A minibinder for a bacterial 2-iminobutanoate/2-iminopropanoate deaminase

A lone tyrosine stood out at this site on bacterial 2-iminobutanoate/2-iminopropanoate deaminase, an aromatic ring among the aliphatic and charged side chains of a helical surface bordered by loops.

Target sequence: MSAAAHLAPPALRRVVTDGAPTPRGHYSQAIVVAGMVHVCGLLPVDPESGRIVGADGAAQIARVLRSLDAVLRAAGSEAGRVVSLQVFLCDSALWPVVNQACADYFGEHRPARTVVPISPLRDGALIELNAIALA

Starting binder, 71 residues: MKETEFGFVIVSDLEELKEFIKKAKDGEYIVRIKGKPYWIAYKKEGDKITVYDKKSKRKLVSLKEVLESEE

Co-folded model of the target and the binder:
């Protein structure tokens, strides 16, 4: 049994929630596989209107983290189980506000994190974030 | 109680959570009891509180059930 379980292909489970933006392309909000949650790139989009929220980084990172929380919840995970984050910033000056938002959101938990400067995102989005978590 | 500049609400204990829920305007919230590794997500519509169940992914779980599980 253990050898067969070792060789069995892991099932993929697609995560869907209305608490995060509906994908505007050929991807899922997250995939759960082999005990891990792989969260898509989250933009600061209001899930109900489909529009980018706020003009400043504080409003945008707050929306992104709310969407992350919704996806984690739908996947059966939570903030304290996030393993790694990738944060993509159109302006490196946003680093301090993003850092503070992460500190407030994760509390005592400190996931691995990479922050990457990028070219402008669509529709005034300043921030995009993806994550990997334990299921 | 701390409401951060990002709109996240952190409360010290279950009693503070109950007080915040009673006084808050209608809307959607995520709230954490300090020290817990997860957020409680809920929607308030007048006297109706709908708490999203992280374990079952169902959207409709009574507030009483969540509060009892938090002790």
């Amino acid at each position: 049994m253990s050898a067969a379980a070792h060789l069995a292909p892991p099932a993929l489970r697609r995560v869907v929630t209305d608490g995060a933006p509906t994908p505007r392309g050929h991807y899922s909000q997250a995939i759960v596989v082999a005990g891990m949650v792989h969260v898509c790139g989250l933009l600061p989009v209001d899930p109900e209107s489909g529009r980018i929220v706020g003009a400043d980084g504080a409003a945008q990172i707050a929306r992104v983290l709310r969407s992350l929380d919704a996806v984690l919840r739908a996947a059966g995970s939570e903030a304290g189980r996030v393993v790694s984050l990738q944060v993509f910033l159109c302006d490196s000056a946003l680093w301090p506000v993003v850092n503070q938002a992460c500190a407030d959101y994760f509390g005592e938990h400190r996931p691995a994190r990479t922050v990457v400067p990028i070219s402008p995102l669509r529709d005034g989005a300043l921030i995009e974030l993806n994550a990997i978590a334990l299921a | 109680m701390k409401e951060t500049e990002f709109g996240f609400v952190i409360v010290s204990d279950l009693e503070e959570l109950k007080e915040f829920i009673k006084k808050a305007k209608d809307g959607e919230y995520i709230v954490r009891i300090k020290g817990k590794p997860y957020w409680i997500a809920y929607k308030k519509e007048g006297d109706k509180i709908t708490v999203y169940d992280k374990k079952s992914k169902r959207k409709l779980v009574s507030l009483k059930e969540v509060l009892e599980s938090e002790e």

Every structure and outcome here was computed rather than measured, each effect coming from a comparison of predicted interfaces. Each variant carried one edit to the binder and was judged against the reference, meaning the best design up to that point.

1. Phenylalanine in place of Ala41 underperformed the starting design in silico. The edit put a large ring where the binder's fourth strand had carried a methyl group. Neither design could be placed reliably on the target, so there were no trustworthy contacts to explain the difference, and the start remained the reference.

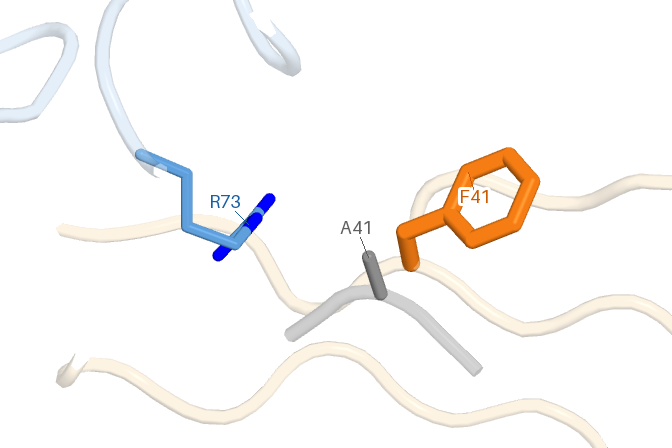
Phenylalanine in place of Ala41, with the old side chain in gray, the new one in orange and target Arg73 in blue. Here and below, any dashes link polar atoms that lie close in one sampled model; the text goes by what most predictions agree on, which may be fewer bonds.

2. Threonine in place of Ile40 was favored by the calculation, and this variant became the reference. The binder now had a defined position on the target, with Thr40, on the fourth strand, just grazing target Arg73. Threonine kept the branched shape that suits a strand while being smaller and more polar, but so slight a contact hardly explained the gain.

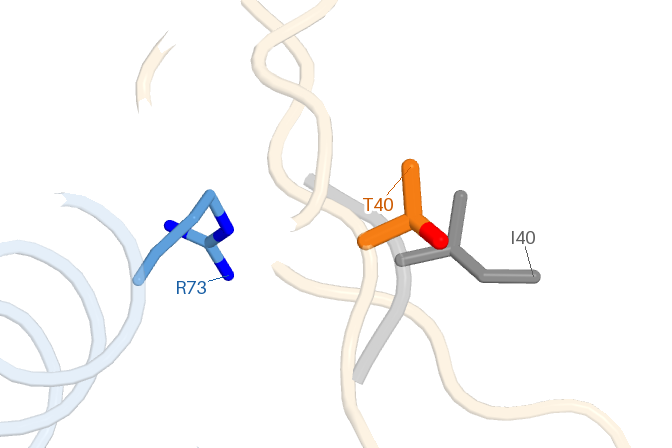
Threonine in place of Ile40, shown with target Arg73.

3. Phenylalanine in place of Trp39 was predicted to be severely damaging. From its loop on the binder, the tryptophan had rested against target Asp69 and Tyr105 and hydrogen-bonded to the backbone of Tyr105, while its own backbone bonded to target Arg73. With phenylalanine, which is smaller and lacks the indole NH, no reliable placement remained. An aromatic ring alone was apparently insufficient.

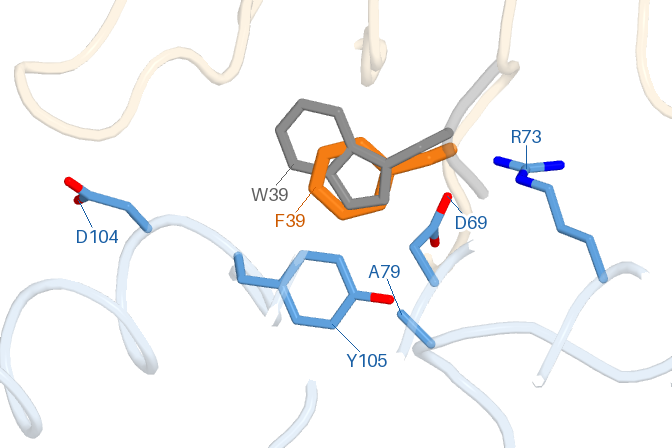
Phenylalanine in place of Trp39, with target residues including Asp69, Arg73 and Tyr105.

4. Tyrosine in place of Phe6 was strongly disfavored by the calculation. This binder loop residue had nestled among target Ala58, Ile61, Ala62, Val97, Gln100, Ala101 and Asp104, a largely nonpolar patch formed by helices. Adding a hydroxyl left the binder's position uncertain, probably because the patch offered it neither room nor a good hydrogen-bond partner.

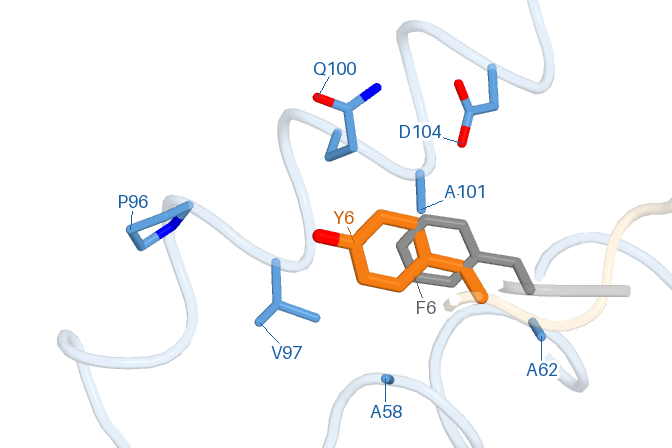
Tyrosine in place of Phe6, with target residues including Ala58, Ala62, Val97 and Ala101.

5. Threonine in place of Lys55 was predicted to be neutral. Either side chain in this binder loop only brushed target Arg73. Removing a positive charge near an arginine might have been expected to help, but the contact was presumably too marginal to matter. The reference kept its lysine.

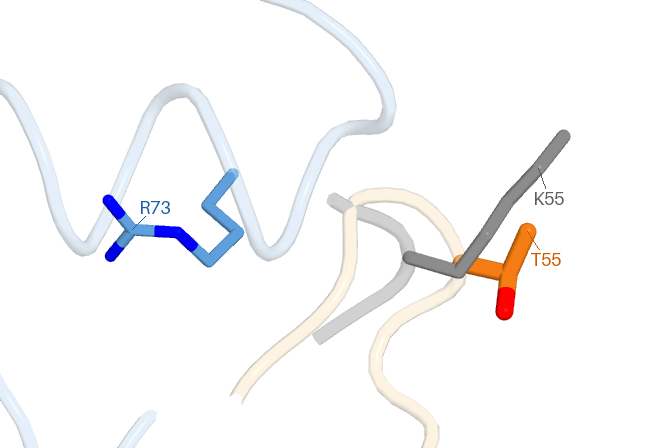
Threonine in place of Lys55, shown with target Arg73.

6. With tyrosine in place of Lys43, the binder underperformed by a wide margin in silico. The lysine had reached from the fourth strand to form a salt bridge with Glu48 in a target loop. Tyrosine could not supply that charge, a plausible reason why the variant had no well-defined place on the target.

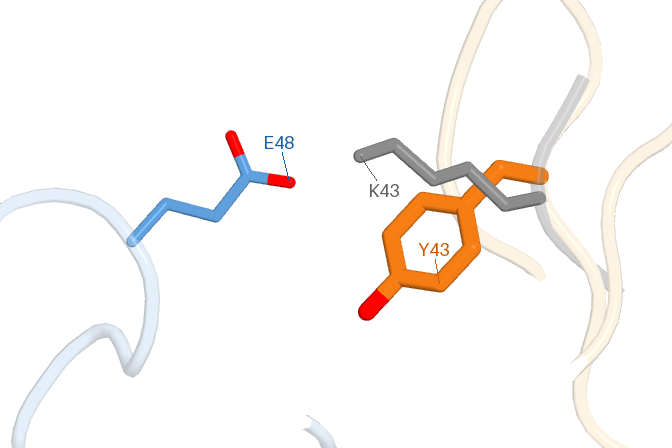
Tyrosine in place of Lys43, shown with target Glu48.

7. Asparagine in place of Trp39 was predicted to be deleterious. The modelled complex again became unreliable. An amide can donate a hydrogen bond, as the indole had to the backbone of target Tyr105, but it probably offered too little reach and surface to replace the tryptophan against target Asp69 and Tyr105.

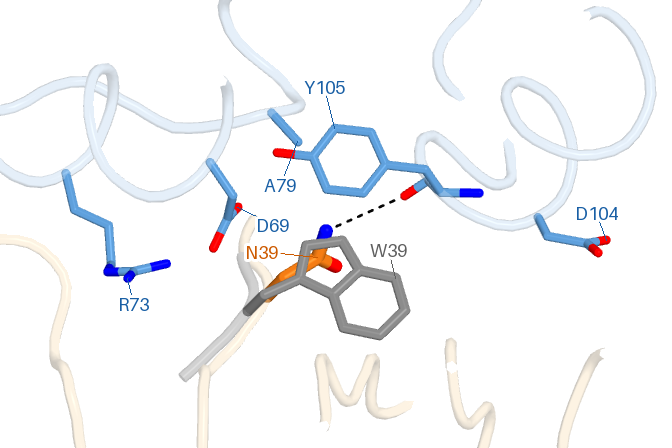
Asparagine in place of Trp39, with target residues including Asp69, Arg73 and Tyr105.

8. Tyrosine in place of Pro37 was disfavored by the calculation. The proline had made only glancing contact with target Glu78, Ala79 and Gly80, yet the variant could not be docked with confidence. Those contacts explained little; perhaps the rigid proline helped shape the binder loop that also carried Trp39.

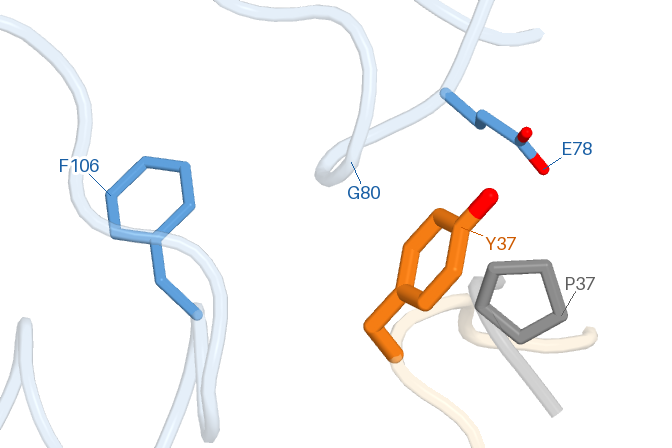
Tyrosine in place of Pro37, shown with target Glu78, Gly80 and Phe106.

9. Arginine in place of Trp39 underperformed in silico. Although arginine could in principle have paired with target Asp69, no dependable arrangement emerged to replace the tryptophan's contacts. Both polar replacements cost less than phenylalanine had, so hydrophobicity alone did not account for the order. The position seemed to prefer a broad ring and a hydrogen-bond donor together.

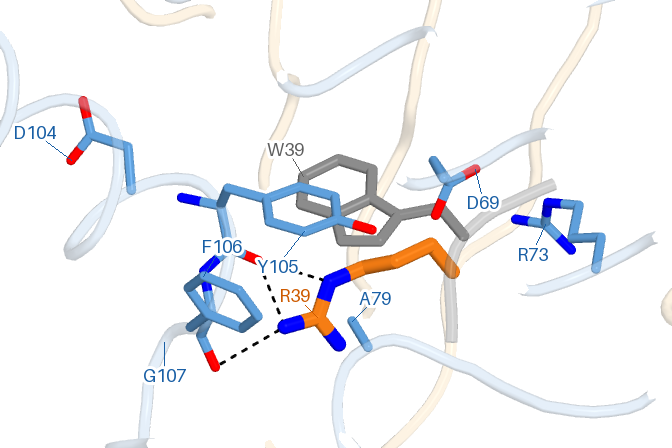
Arginine in place of Trp39, with target residues including Asp69, Arg73 and Tyr105.

10. Valine in place of Phe8 was predicted to be highly deleterious. From the binder's second strand, the ring had lain against target Ala62, Leu65, Asp104 and Tyr105, beside the patch occupied by binder Phe6. The variant lost its defined placement. Valine is nonpolar and well suited to a strand, but was likely too short to span that surface.

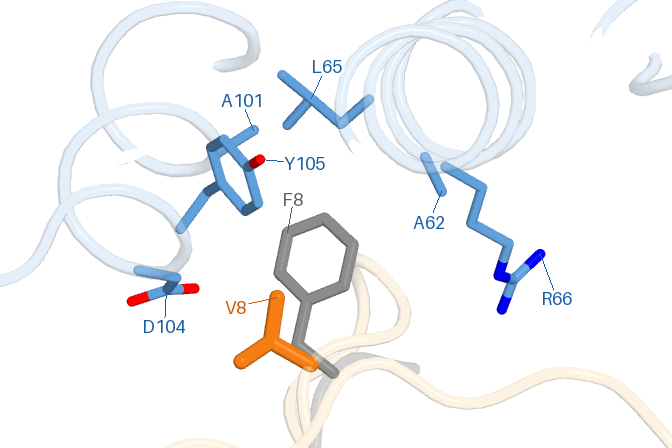
Valine in place of Phe8, with target residues including Ala62, Leu65, Asp104 and Tyr105.

11. Leucine in place of Ile30 outperformed the reference in silico and was carried forward with Thr40. On the third strand, isoleucine had met only target Tyr105, whereas leucine also reached target Arg66 and Asp69. Elsewhere, binder Glu28 gained packing and a salt bridge with Arg66 and lost an unfavorable approach to target Glu48, while binder Pro37 settled against target Glu78. Binder Gly7 gave up its backbone hydrogen bond to Arg66, and binder Phe8 its contact with target Ala62. Moving the side chain's branch outward seemed to improve the overall fit without adding volume.

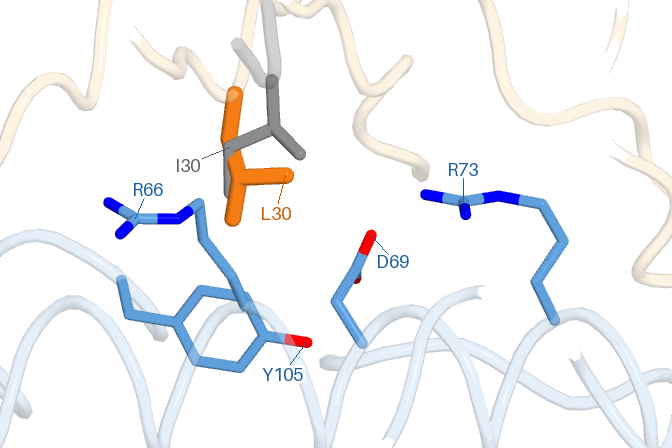
Leucine in place of Ile30, shown with target Arg66, Asp69, Arg73 and Tyr105.

12. Leucine in place of Glu28 was heavily disfavored by the calculation. The glutamate, on the third strand, had formed salt bridges with target Arg63 and Arg66. Leucine still lay against Arg66, and both its backbone and that of binder Phe6 gained hydrogen bonds to it, but these apparently could not compensate for the missing charge. Binder Tyr52 also lost contact with target Gly19.

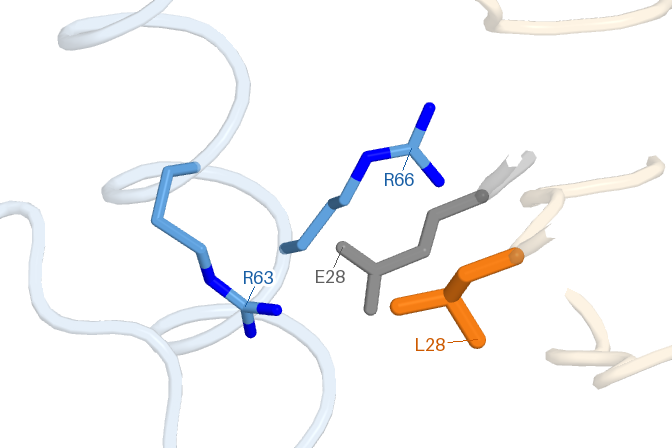
Leucine in place of Glu28, shown with target Arg63 and Arg66.

13. Asparagine in place of Glu28 was predicted to be damaging, though less so than leucine. It preserved the packing against target Arg66 but not the salt bridges to that residue and Arg63. With both a polar and a nonpolar neutral residue falling short, the carboxylate looked like the important feature.

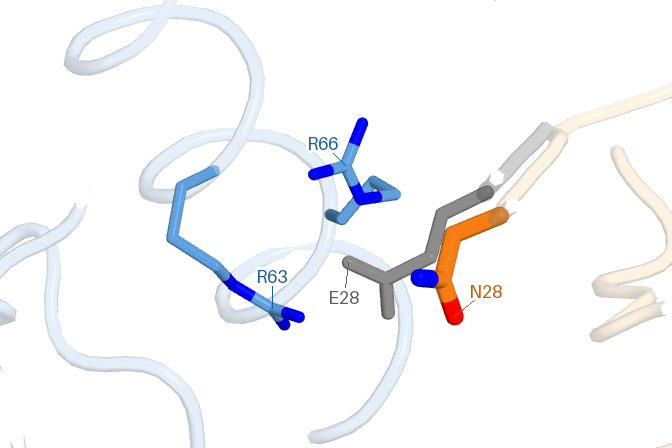
Asparagine in place of Glu28, shown with target Arg63 and Arg66.

14. With aspartate in place of Arg58, the design underperformed in silico. The arginine, on the sixth strand, had hydrogen-bonded to the backbone of target Asp18 and lain against target Glu48 in a salt bridge. Aspartate lost these interactions and put a negative charge near Asp18, a likely mismatch. Binder Tyr52 traded its contact with target Gly19 for a backbone hydrogen bond to target Arg73, and binder Tyr38 met target Glu78, without offsetting the loss.

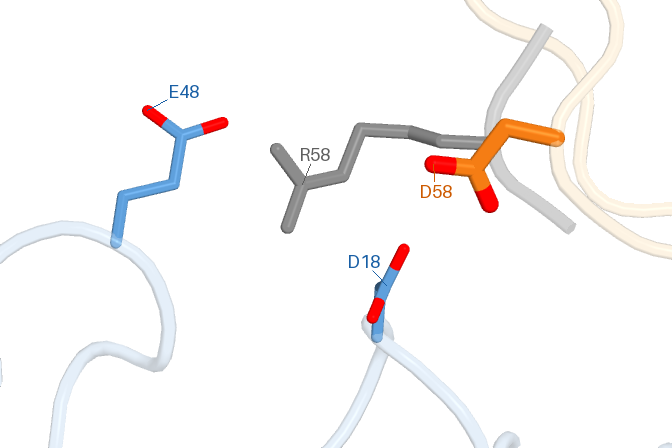
Aspartate in place of Arg58, shown with target Asp18 and Glu48.

15. Asparagine in place of Arg58 was also disfavored by the calculation. It made no persistent contact with the target, and binder Tyr52 again parted from target Gly19. Since a neutral residue fell short too, repulsion was unlikely to be the whole story with aspartate. The common factor was the loss of arginine's reach to target Asp18 and Glu48.

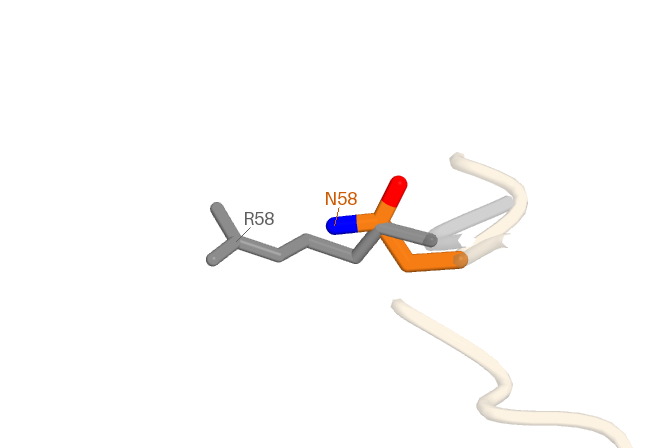
Asparagine in place of Arg58, with the old binder laid onto the new pose and no target residue near enough to draw.

16. Tyrosine in place of Lys43, now in the reference containing Leu30, was predicted to be deleterious. This time the binder kept a defined position, which exposed the local effect: the salt bridge to target Glu48 was gone, and tyrosine found no lasting partner. Binder Pro37 also lost its packing against target Glu78. Both backgrounds thus pointed to a need for positive charge here.

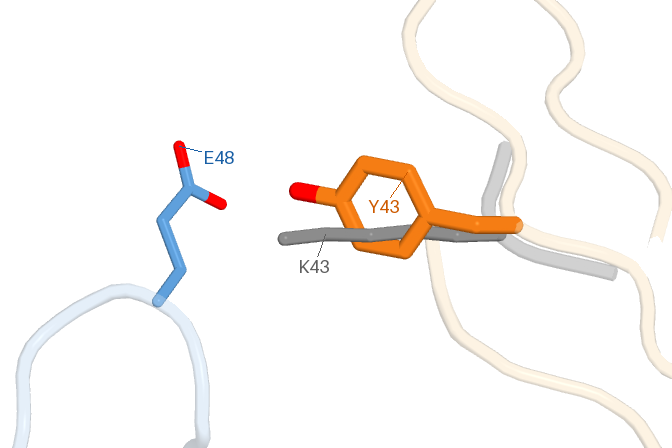
Tyrosine in place of Lys43, drawn with target Glu48.

17. Valine in place of Leu60 was predicted to be beneficial, and it joined Thr40 and Leu30 in the reference. Neither side chain on the sixth strand touched the target consistently, so the effect was presumably indirect, perhaps reflecting valine's preference for strands. Nearby, the backbone of binder Asp53 gained a hydrogen bond to target Arg73, and binder Ser56 bonded to both Arg73 and the backbone of target Ala70.

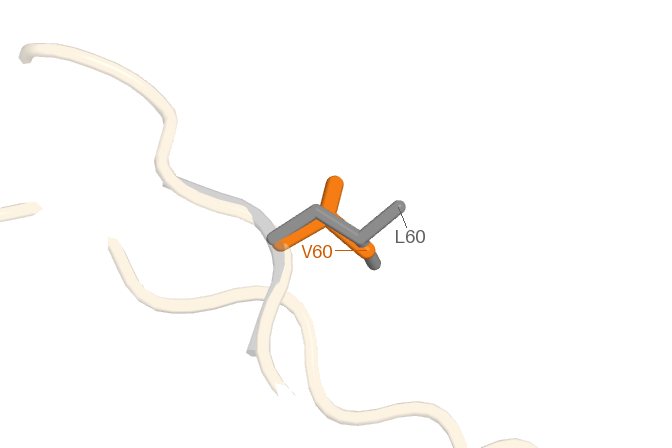
Valine in place of Leu60, with no target residue near enough to draw.

18. Phenylalanine in place of Ala41, now on top of Thr40, Leu30 and Val60, was predicted to be highly advantageous and was kept. Alanine had only skimmed target Arg73, whereas the ring lay against target Arg66, whose long chain and flat guanidinium suit an aromatic neighbor. The hydrogen bonds gained with Val60 disappeared; binder Ser56 instead met target Thr17 and bonded backbone to backbone with target Asp18. Binder Glu28 came near the like-charged target Asp46. The same edit had underperformed in the starting design, suggesting that the ring helped only once the surrounding interface could position it.

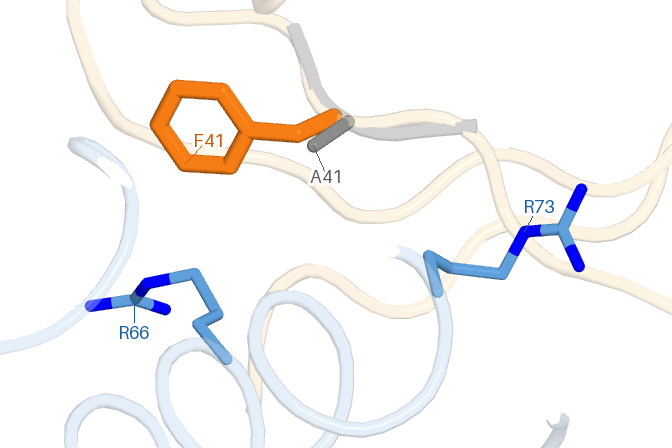
Phenylalanine in place of Ala41, shown with target Arg66 and Arg73.

The best design overall was variant 18, which combined Leu30, Thr40, Phe41 and Val60. It far outperformed the start in silico, and its interface was predicted with confidence.

Final binder sequence: MKETEFGFVIVSDLEELKEFIKKAKDGEYLVRIKGKPYWTFYKKEGDKITVYDKKSKRKVVSLKEVLESEE

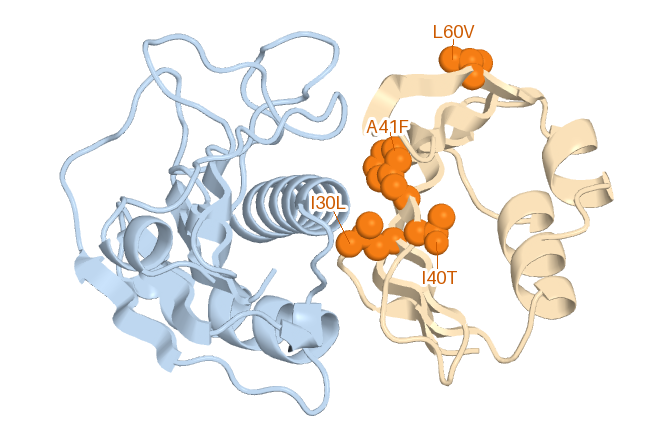
The whole final complex, with the target in pale blue, the binder in pale orange and the side chains that differ from the start as orange spheres.

Against the target's helices, the predictions favored large, well-fitted nonpolar side chains. Binder Phe6 occupied the patch around target Ile61 and Val97, and binder Phe8 covered target Leu65 and Tyr105. Binder Leu30 and Trp39 both met target Asp69 and Tyr105, the indole adding a hydrogen bond to the tyrosine's backbone. Binder Phe41 added a ring against target Arg66, though it was favored only in the later background. Threonine at binder position 40 and valine at 60 were preferred despite little or no direct contact.

Around that core, the predictions favored complementary charges: an acid at binder position 28 for target Arg63 and Arg66, lysine at 43 for target Glu48, and arginine at 58 for target Asp18 and Glu48. They argued against neutralizing any of those charges or reversing the one at 58, and against adding a hydroxyl to binder Phe6, shortening Phe8, exchanging Pro37 for tyrosine, or replacing Trp39 with a side chain that offered only part of its chemistry.